The site on this thymidylate synthase, from an unclassified Sphingopyxis, posed a problem of mixed chemistry. Its helices carried acidic side chains close to aromatic and aliphatic ones, so an antibody had to cover nonpolar surface without burying an unpartnered charge. Every effect on binding here was a computational call on a predicted structure, and neither the structures nor the outcomes were measured.

Target: MMTETSVVARVDTMVSSEVDGEVVIMSIESGHFFRLNHSASRIWDLLDTPKDLATLCRHLGDRFEMDAADGQADVVEFVSAMQAKGLLTVN

Starting antibody Fv: VH: QVQLVQSGSELKKPGASVKVSCKASEYTLTIRIINWVKQAPGQGFEWMGWIFPGIDAQTYAQGFTGRFVFSLDTSVSTAYLQISSLKAEDTATYYCANRSQGVLAYWGQGTTVTVSS VL: DVVMTQTPPSLPVNPGEPASISCRSSQSVLNFDGTNLLHWYLQKPGQSPQLLIYKASNLASGVPDRFSGSGSGTDFTLKISWVEAEDVGVYFCSQTLGLETTFGGGTKLEIK

Here is the predicted structure of the unmutated complex.
Amino acid sequence: MMTETSVVARVDTMVSSEVDGEVVIMSIESGHFFRLNHSASRIWDLLDTPKDLATLCRHLGDRFEMDAADGQADVVEFVSAMQAKGLLTVN
Amino acid sequence: QVQLVQSGSELKKPGASVKVSCKASEYTLTIRIINWVKQAPGQGFEWMGWIFPGIDAQTYAQGFTGRFVFSLDTSVSTAYLQISSLKAEDTATYYCANRSQGVLAYWGQGTTVTVSS
Amino acid sequence: DVVMTQTPPSLPVNPGEPASISCRSSQSVLNFDGTNLLHWYLQKPGQSPQLLIYKASNLASGVPDRFSGSGSGTDFTLKISWVEAEDVGVYFCSQTLGLETTFGGGTKLEIK
Repeated sequence: MMTETSVVARVDTMVSSEVDGEVVIMSIESGHFFRLNHSASRIWDLLDTPKDLATLCRHLGDRFEMDAADGQADVVEFVSAMQAKGLLTVN
Repeated sequence: QVQLVQSGSELKKPGASVKVSCKASEYTLTIRIINWVKQAPGQGFEWMGWIFPGIDAQTYAQGFTGRFVFSLDTSVSTAYLQISSLKAEDTATYYCANRSQGVLAYWGQGTTVTVSS
Repeated sequence: DVVMTQTPPSLPVNPGEPASISCRSSQSVLNFDGTNLLHWYLQKPGQSPQLLIYKASNLASGVPDRFSGSGSGTDFTLKISWVEAEDVGVYFCSQTLGLETTFGGGTKLEIK
């Protein structure tokens, strides 16, 4: 289960580029492509360096007008979904 | 405030397919997950899984990994549940629900699918 | 999977009397931010579920204060300090820790 100090990072076998403000990611391992919407693309950009969950929640709360408590739950859901698809790691 | 409006109830025969729609009034923050929930007549709720609009990715609960497909059409802010090879035990009311503030706060009105021969 | 066990399954109550419903989870639903992701819903006959209490003890908008929730970790209670006719329906607890959501089996509240 994630904690405030859990470190979120991009999976190193992913190659990404940006088209019209939206990130496209290719998994080298599976060959699958993922297109991130504008909101998800901004989150991916934040993870150009690994960040702990507390830091992610702060950035997203400010940018997407989320209440601090609600923003944390939504970020955990986002990170968990990305991890389930092999796009992010969580320590 | 999100409103979820689902398609109308359906009467189907075994072996047919059904596609339930769930239109959201607002998708301005697209990191929220859409959940699907089944309620058989006179029974409680079974969580079926979720679809994540941010990356168009799905996860299905155990028991819903076969004939059930979640999908999205973001151009019309609509999520879909498709059930193929319908069986009598698929007779239920199906709900879509959005999570907000860590809880399934917004529910559609439900779509009743009746499967009978 | 987090299993939610809800008791009693049926609760006949006279109008004006208190009611109490128990919900137990097979695992702690305590989030790392100190909140319990345990929620209560009422499904009135013919309707979709409506949120009554979120995060164990917070009343949802428009819910009368005769409803209250308590508990933490694995044991939670919904109380109605006095039951009114409009309270008839099936009450469900649910947990939302992580990406999975599970529900209690329901408690049917009936007026005697």

Numbering runs sequentially along each chain. Antibody residues are marked HC (heavy chain) or LC (light chain), and unmarked residues belong to the target.

## Mutant 1: LC 99

Given LC L99F, the mutant was expected to fall short of the starting design in binding. Neither had a reliable pose, so the effect of an aromatic ring in CDR-L3 could not be traced.

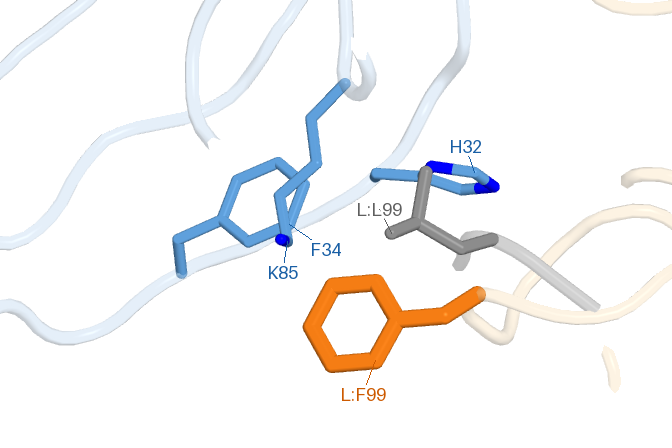
LC L99F near His32, Phe34 and Lys85, with the old binder overlaid on the new pose (old side chain gray, new orange, target residues blue). In every panel, a dashed line is a polar contact in that particular model; the text counts only contacts that most of the models share.

## Mutant 2: HC 30 and 52

HC T30I with HC F52G was likely a setback. CDR-H1 lost a hydroxyl and CDR-H2 a ring, but the placement stayed too uncertain to blame either.

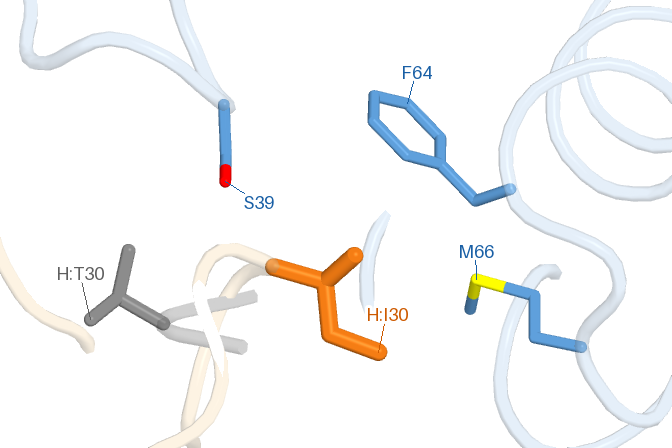
HC T30I near Ser39, Phe64 and Met66, with the old binder overlaid on the new pose.

## Mutant 3: HC 31, 32, 53 and 102

The mutant carrying HC I31L, R32H, P53S and G102L was predicted to engage the target less strongly than the starting design. Despite changes in all three heavy-chain loops, no dependable interface appeared.

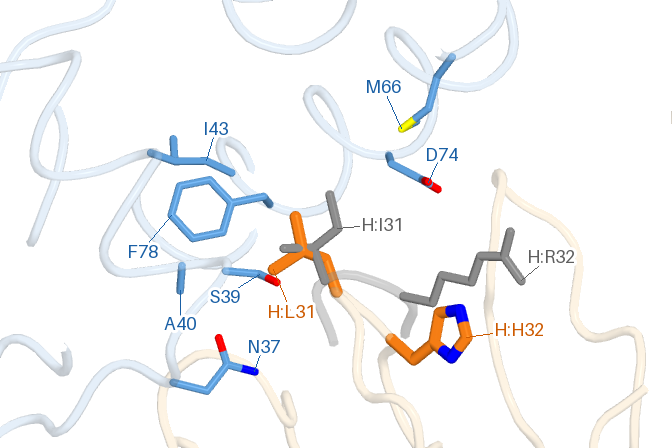
HC I31L and R32H near Asn37, Ser39, Asp74 and Phe78.

## Mutant 4: HC 54 and LC 99

With HC G54V and LC L99I, binding was expected to fall below that of the starting design. Both swaps introduced β-branched side chains, which restrict the backbone, but there were no trustworthy contacts to explain the result.

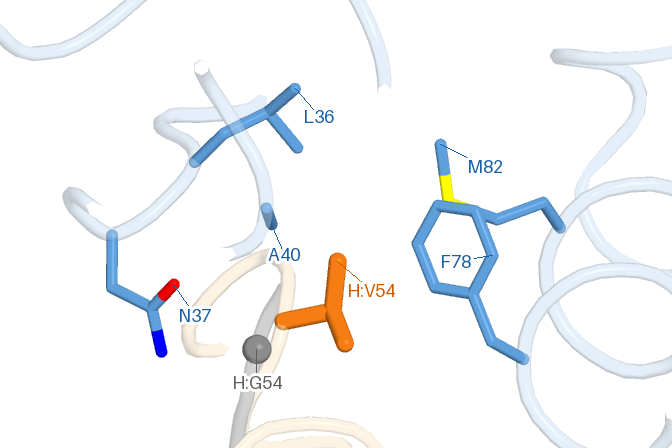
HC G54V near Leu36, Asn37, Phe78 and Met82.

## Mutant 5: HC 102

HC G102Q was likely an improvement, and it became the best design so far. The antibody now took a defined pose, with HC Gln102 in CDR-H3 lying against Ala73 and Glu77 and hydrogen-bonding to Glu77 through its backbone. Replacing glycine may have steadied the loop while adding contact surface suited to a partly polar helix face.

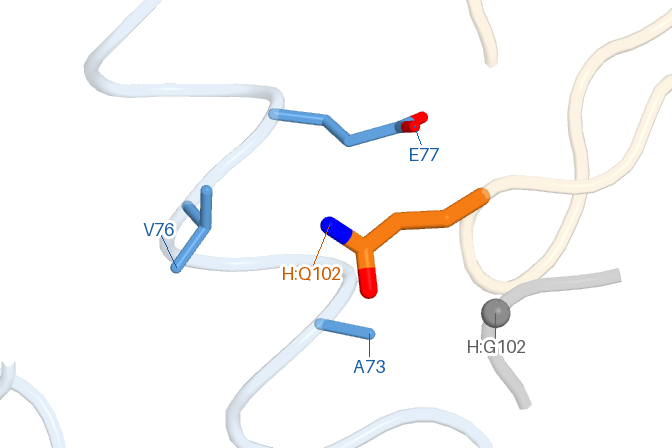
HC G102Q near Ala73, Val76 and Glu77.

## Mutant 6: HC 55, 56, 58 and LC 30

Combining HC I55L, D56L and Q58N with LC L30A gave weaker predicted binding than the best design so far, and the pose became uncertain. In CDR-H2, HC Ile55 had nestled among Leu36, Met82, Lys85 and Leu87, HC Asp56 had grazed Arg35, and the HC Gln58 backbone had hydrogen-bonded to Lys85. LC Leu30 had made no lasting contact. Reshaping that nonpolar fit may have hurt, though no swap was isolated.

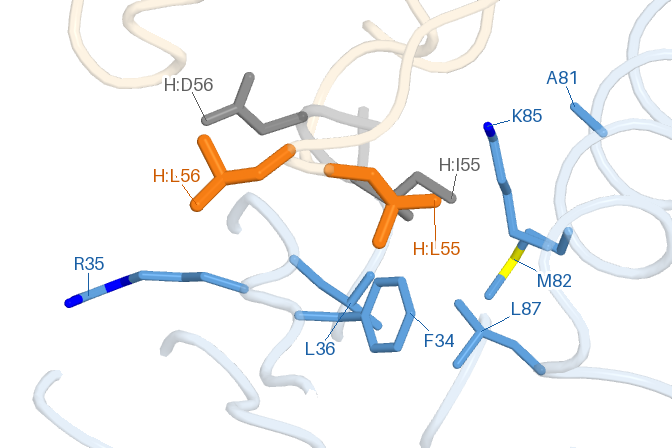
HC I55L and D56L near Arg35, Leu36, Met82, Lys85 and Leu87.

## Mutant 7: HC 33 and 54

Given HC I33D and G54R, the mutant was expected to trail the best design so far. HC Ile33 had brushed Glu77 and Ala81, and HC Gly54 had made a main-chain hydrogen bond with Asn37. The pose was lost, perhaps because aspartate repelled Glu77 or because arginine crowded a close backbone approach.

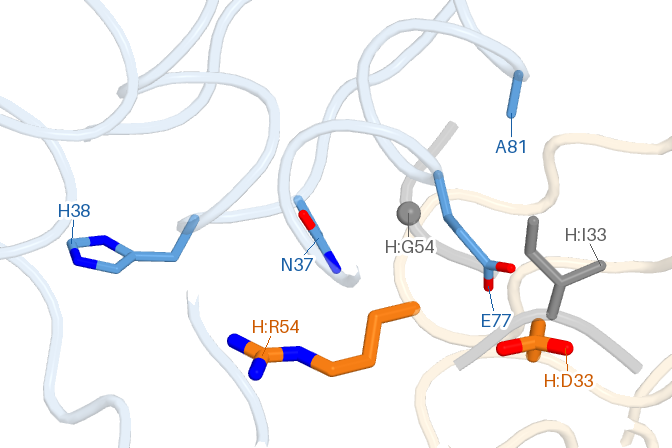
HC G54R and I33D overlaid on the earlier pose, near Asn37, His38, Glu77 and Ala81.

## Mutant 8: LC 99

LC L99I, this time alone, was likely a large setback. LC Leu99 had rested on Glu77, Ser80 and Ala81, whereas its isomer gave no reliable pose. Since the two are similarly hydrophobic, the position of the branch probably mattered against this helix.

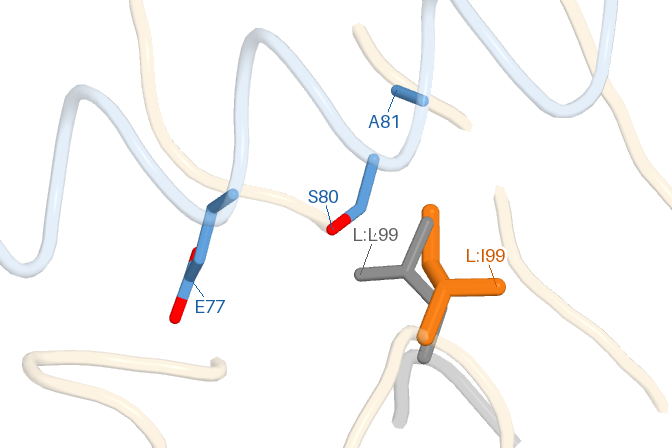
LC L99I near Glu77, Ser80 and Ala81.

## Mutant 9: LC 99

The LC L99N mutant was predicted to bind less strongly than the best design so far. It too lost the pose. Asparagine branches where leucine does, but its polar amide was presumably a poor cover for Ser80 and Ala81.

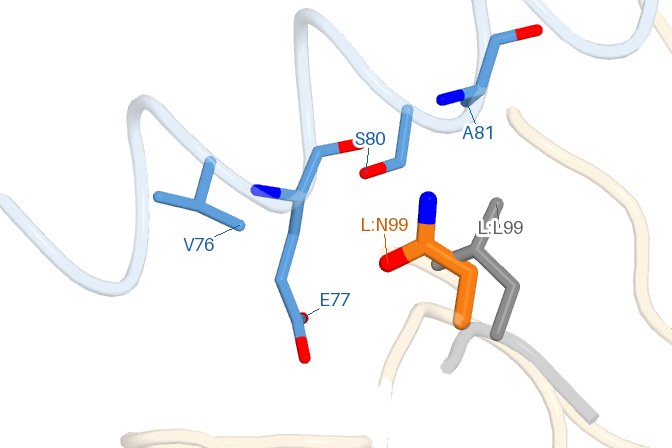
LC L99N overlaid on the earlier pose, near Glu77, Ser80 and Ala81.

## Mutant 10: HC 32, 52, 54 and LC 32

With HC R32P, F52Y and G54P plus LC F32H, the mutant was expected to fall far short of the best design so far. HC Arg32 had skimmed Asp74, HC Phe52 had covered Phe78 and Ala81, and LC Phe32 had touched the target's N-terminus, Leu53, Gln72 and Val76. No clear pose survived. Proline lacks an amide hydrogen and could have disrupted the HC 54 backbone bond to Asn37, though any of the swaps might have contributed.

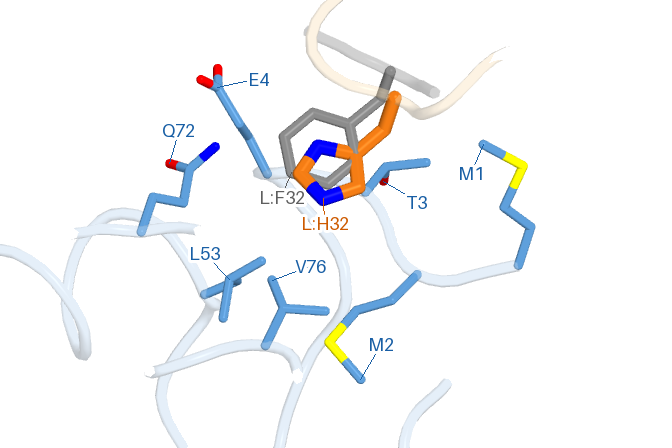
LC F32H overlaid on the earlier pose, near Met2, Thr3, Glu4, Gln72 and Val76.

## Mutant 11: HC 31, 32, 52 and 100

Together, HC I31T, R32L, F52N and S100P were likely a major setback, leaving no settled pose. HC Ile31 and HC Phe52 had both leaned on Phe78, while HC Arg32 had only a glancing contact and HC Ser100 no steady one. Stripping nonpolar cover from Phe78 was one plausible cause, and a proline-distorted CDR-H3 another.

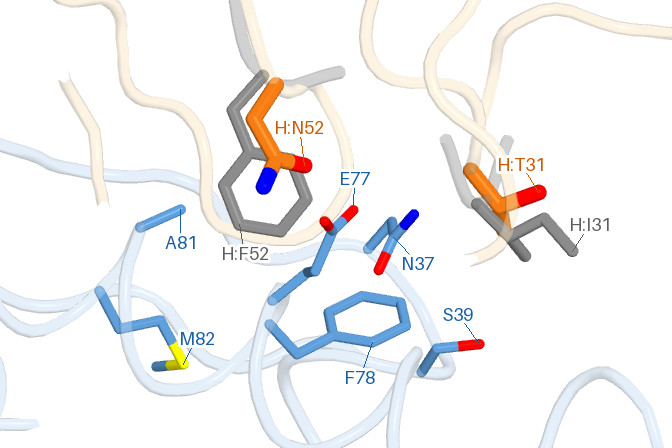
HC F52N and I31T overlaid on the earlier pose, near Asn37, Phe78 and Ala81.

## Mutant 12: HC 101

The HC Q101R mutant was predicted to engage the target more strongly than the best design so far, and replaced it. Glutamine had touched and hydrogen-bonded to Asp70. Arginine kept the packing and formed a salt bridge, a natural match for this acidic stretch. Elsewhere, HC Asp56 settled against Arg35.

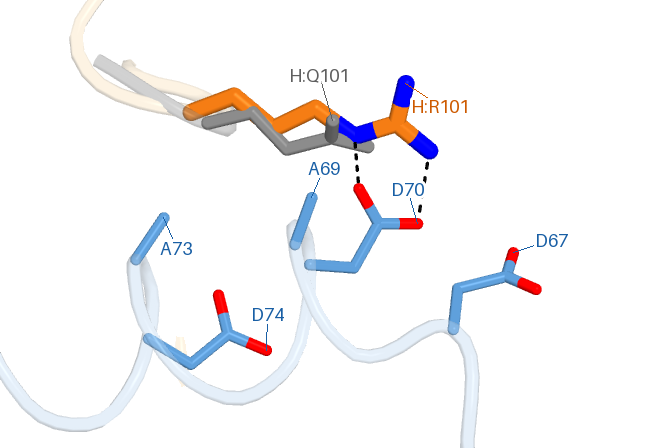
HC Q101R near Asp67, Asp70, Ala73 and Asp74.

## Mutant 13: HC 30, 54 and LC 30, 32

Given HC T30S and G54A with LC L30V and F32S, the mutant was expected to surpass the best design so far, and all four swaps were kept. Both heavy-chain positions retained their backbone bonds to Asn37, and the new methyl of HC Ala54 reached Phe78. LC Val30 lost leucine's faint touch on Met1, while LC Ser32 traded the ring's broad contacts for Met1 alone.

HC Tyr27 also gained Phe64, Met66 and a hydrogen bond to Asp74, whereas HC Trp50 and HC Ile55 left Ala81, and HC Asp56 left Arg35. The added methyl may have helped, but the credit could not be divided.

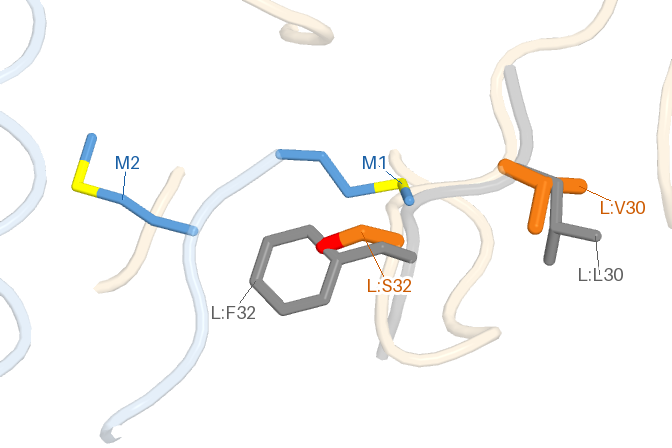
LC F32S and L30V near Met1 and Met2, with the old binder overlaid on the new pose.

## Mutant 14: HC 31 and LC 32

HC I31D with LC S32G was likely a step forward, and the pair was carried on. HC Ile31 had packed against Phe64 and Phe78. Aspartate kept Phe78 and hydrogen-bonded to Asn37 and Ser39, which suggested that this spot could accommodate a well-partnered carboxylate. LC Gly32 only grazed Met1, Met2 and Thr3. HC Arg101 added a salt bridge to Asp74 and HC Ile55 regained Ala81, while HC Tyr27 lost its recent contacts.

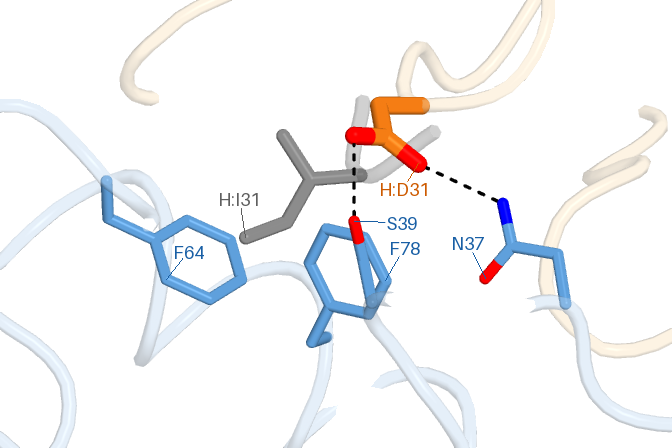
HC I31D near Asn37, Ser39, Phe64 and Phe78.

## Mutant 15: HC 34 and LC 33

The mutant with HC I34M and LC D33N bound more strongly, by prediction, than the best design so far, and took its place. HC 34 had no steady target contact before or after. LC Asp33 had none either, but LC Asn33 hydrogen-bonded to Gln72, and shedding a negative charge may have suited this acidic surface. HC Ile33 now packed against Glu77, while HC Gln102 lost its backbone bond there.

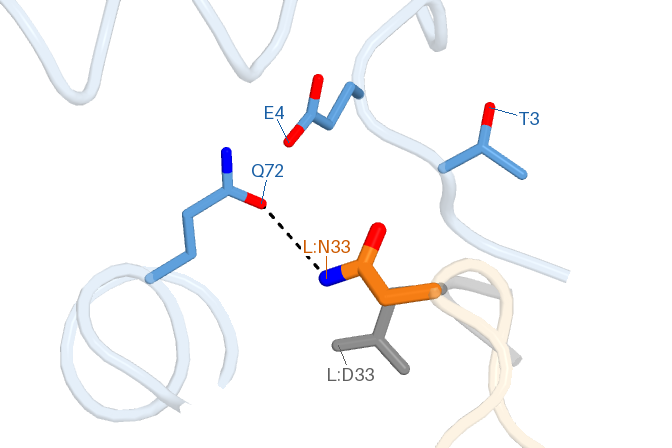
LC D33N near Thr3, Glu4 and Gln72.

## Mutant 16: HC 54

Given HC A54L, binding was expected to fall well below that of the best design so far. Alanine had fitted against Phe78 while its backbone paired with Asn37, but leucine gave no dependable pose. The space apparently held a methyl and little more, consistent with the mutants that carried valine, arginine or proline here.

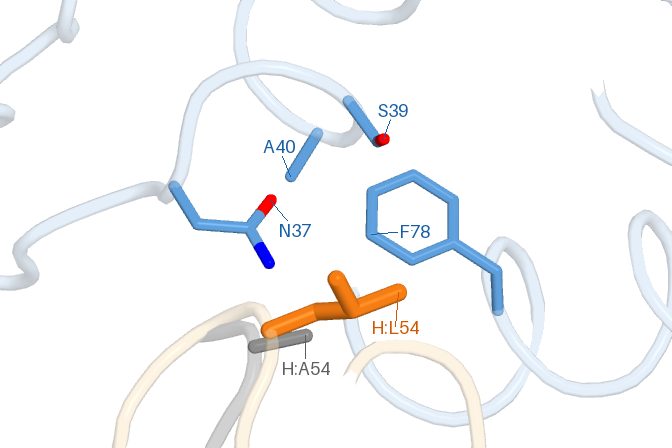
HC A54L near Asn37, Ser39, Ala40 and Phe78.

## Mutant 17: LC 99

LC L99Y was likely a large step back. Tyrosine gave up leucine's contacts with Ser80 and Ala81 and lay on Ala84 instead. HC Gln102 lost Ala73 and LC Leu97 lost Met1, although HC Gln102 recovered its bond to Glu77 and HC Asp56 gained Phe34 and the Arg35 backbone. The ring was probably too bulky for leucine's seat, and the new contacts evidently did not compensate.

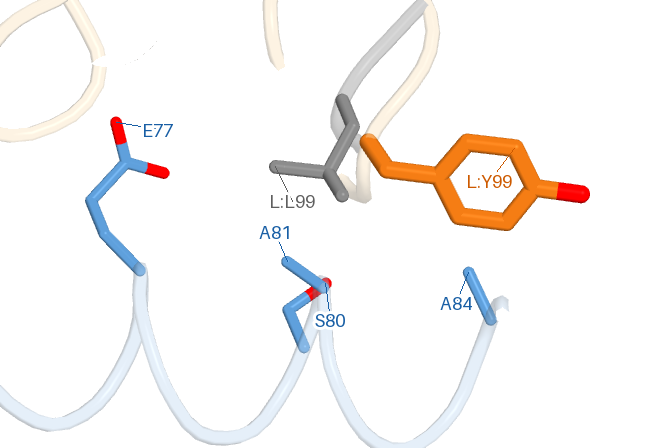
LC L99Y near Glu77, Ser80, Ala81 and Ala84.

The best design overall was mutant 15, with a confidently modelled interface and far better predicted binding than the start. It carried HC T30S, I31D, I34M, G54A, Q101R and G102Q, and LC L30V, F32G and D33N.

Final design: VH: QVQLVQSGSELKKPGASVKVSCKASEYTLSDRIMNWVKQAPGQGFEWMGWIFPAIDAQTYAQGFTGRFVFSLDTSVSTAYLQISSLKAEDTATYYCANRSRQVLAYWGQGTTVTVSS VL: DVVMTQTPPSLPVNPGEPASISCRSSQSVVNGNGTNLLHWYLQKPGQSPQLLIYKASNLASGVPDRFSGSGSGTDFTLKISWVEAEDVGVYFCSQTLGLETTFGGGTKLEIK

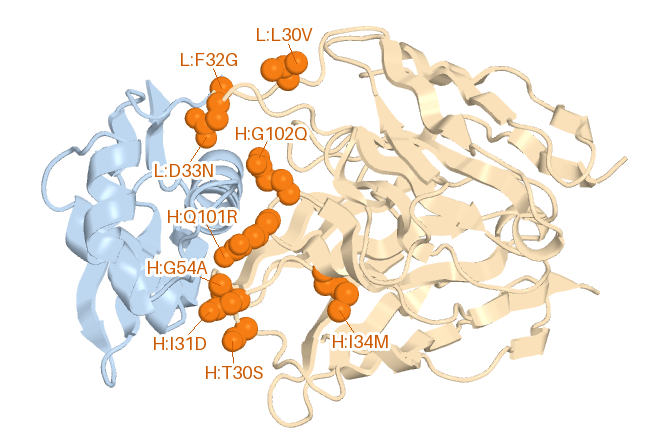
The whole final complex, with the target pale blue, the binder pale orange and side chains that differ from the start as orange spheres.

For the target's acidic patch, the predictions favored positive charge in CDR-H3. HC Arg101 formed salt bridges with Glu65, Asp70 and Asp74, and HC Arg99 with Glu77, while HC Gln102 packed on Ala73 and Glu77. From the light chain, LC Lys55 paired with Asp70 and neutral LC Asn33 with Gln72.

The nonpolar patch from Phe78 to Met82 favored closely fitted hydrophobic residues: HC Trp50, HC Phe52, HC Ile55 and LC Leu99. Around Asn37, the preference was for short side chains, with backbone bonds from HC Ser30 and HC Ala54 and a hydrogen-bonding HC Asp31. Near the target's N-terminus, glycine sufficed at LC 32.

The predictions argued against anything larger than alanine at HC 54, and against aromatic, β-branched or polar replacements for LC Leu99. On weaker evidence from combined swaps, they also disfavored replacing HC Phe52 or putting an acid at HC 33, beside Glu77.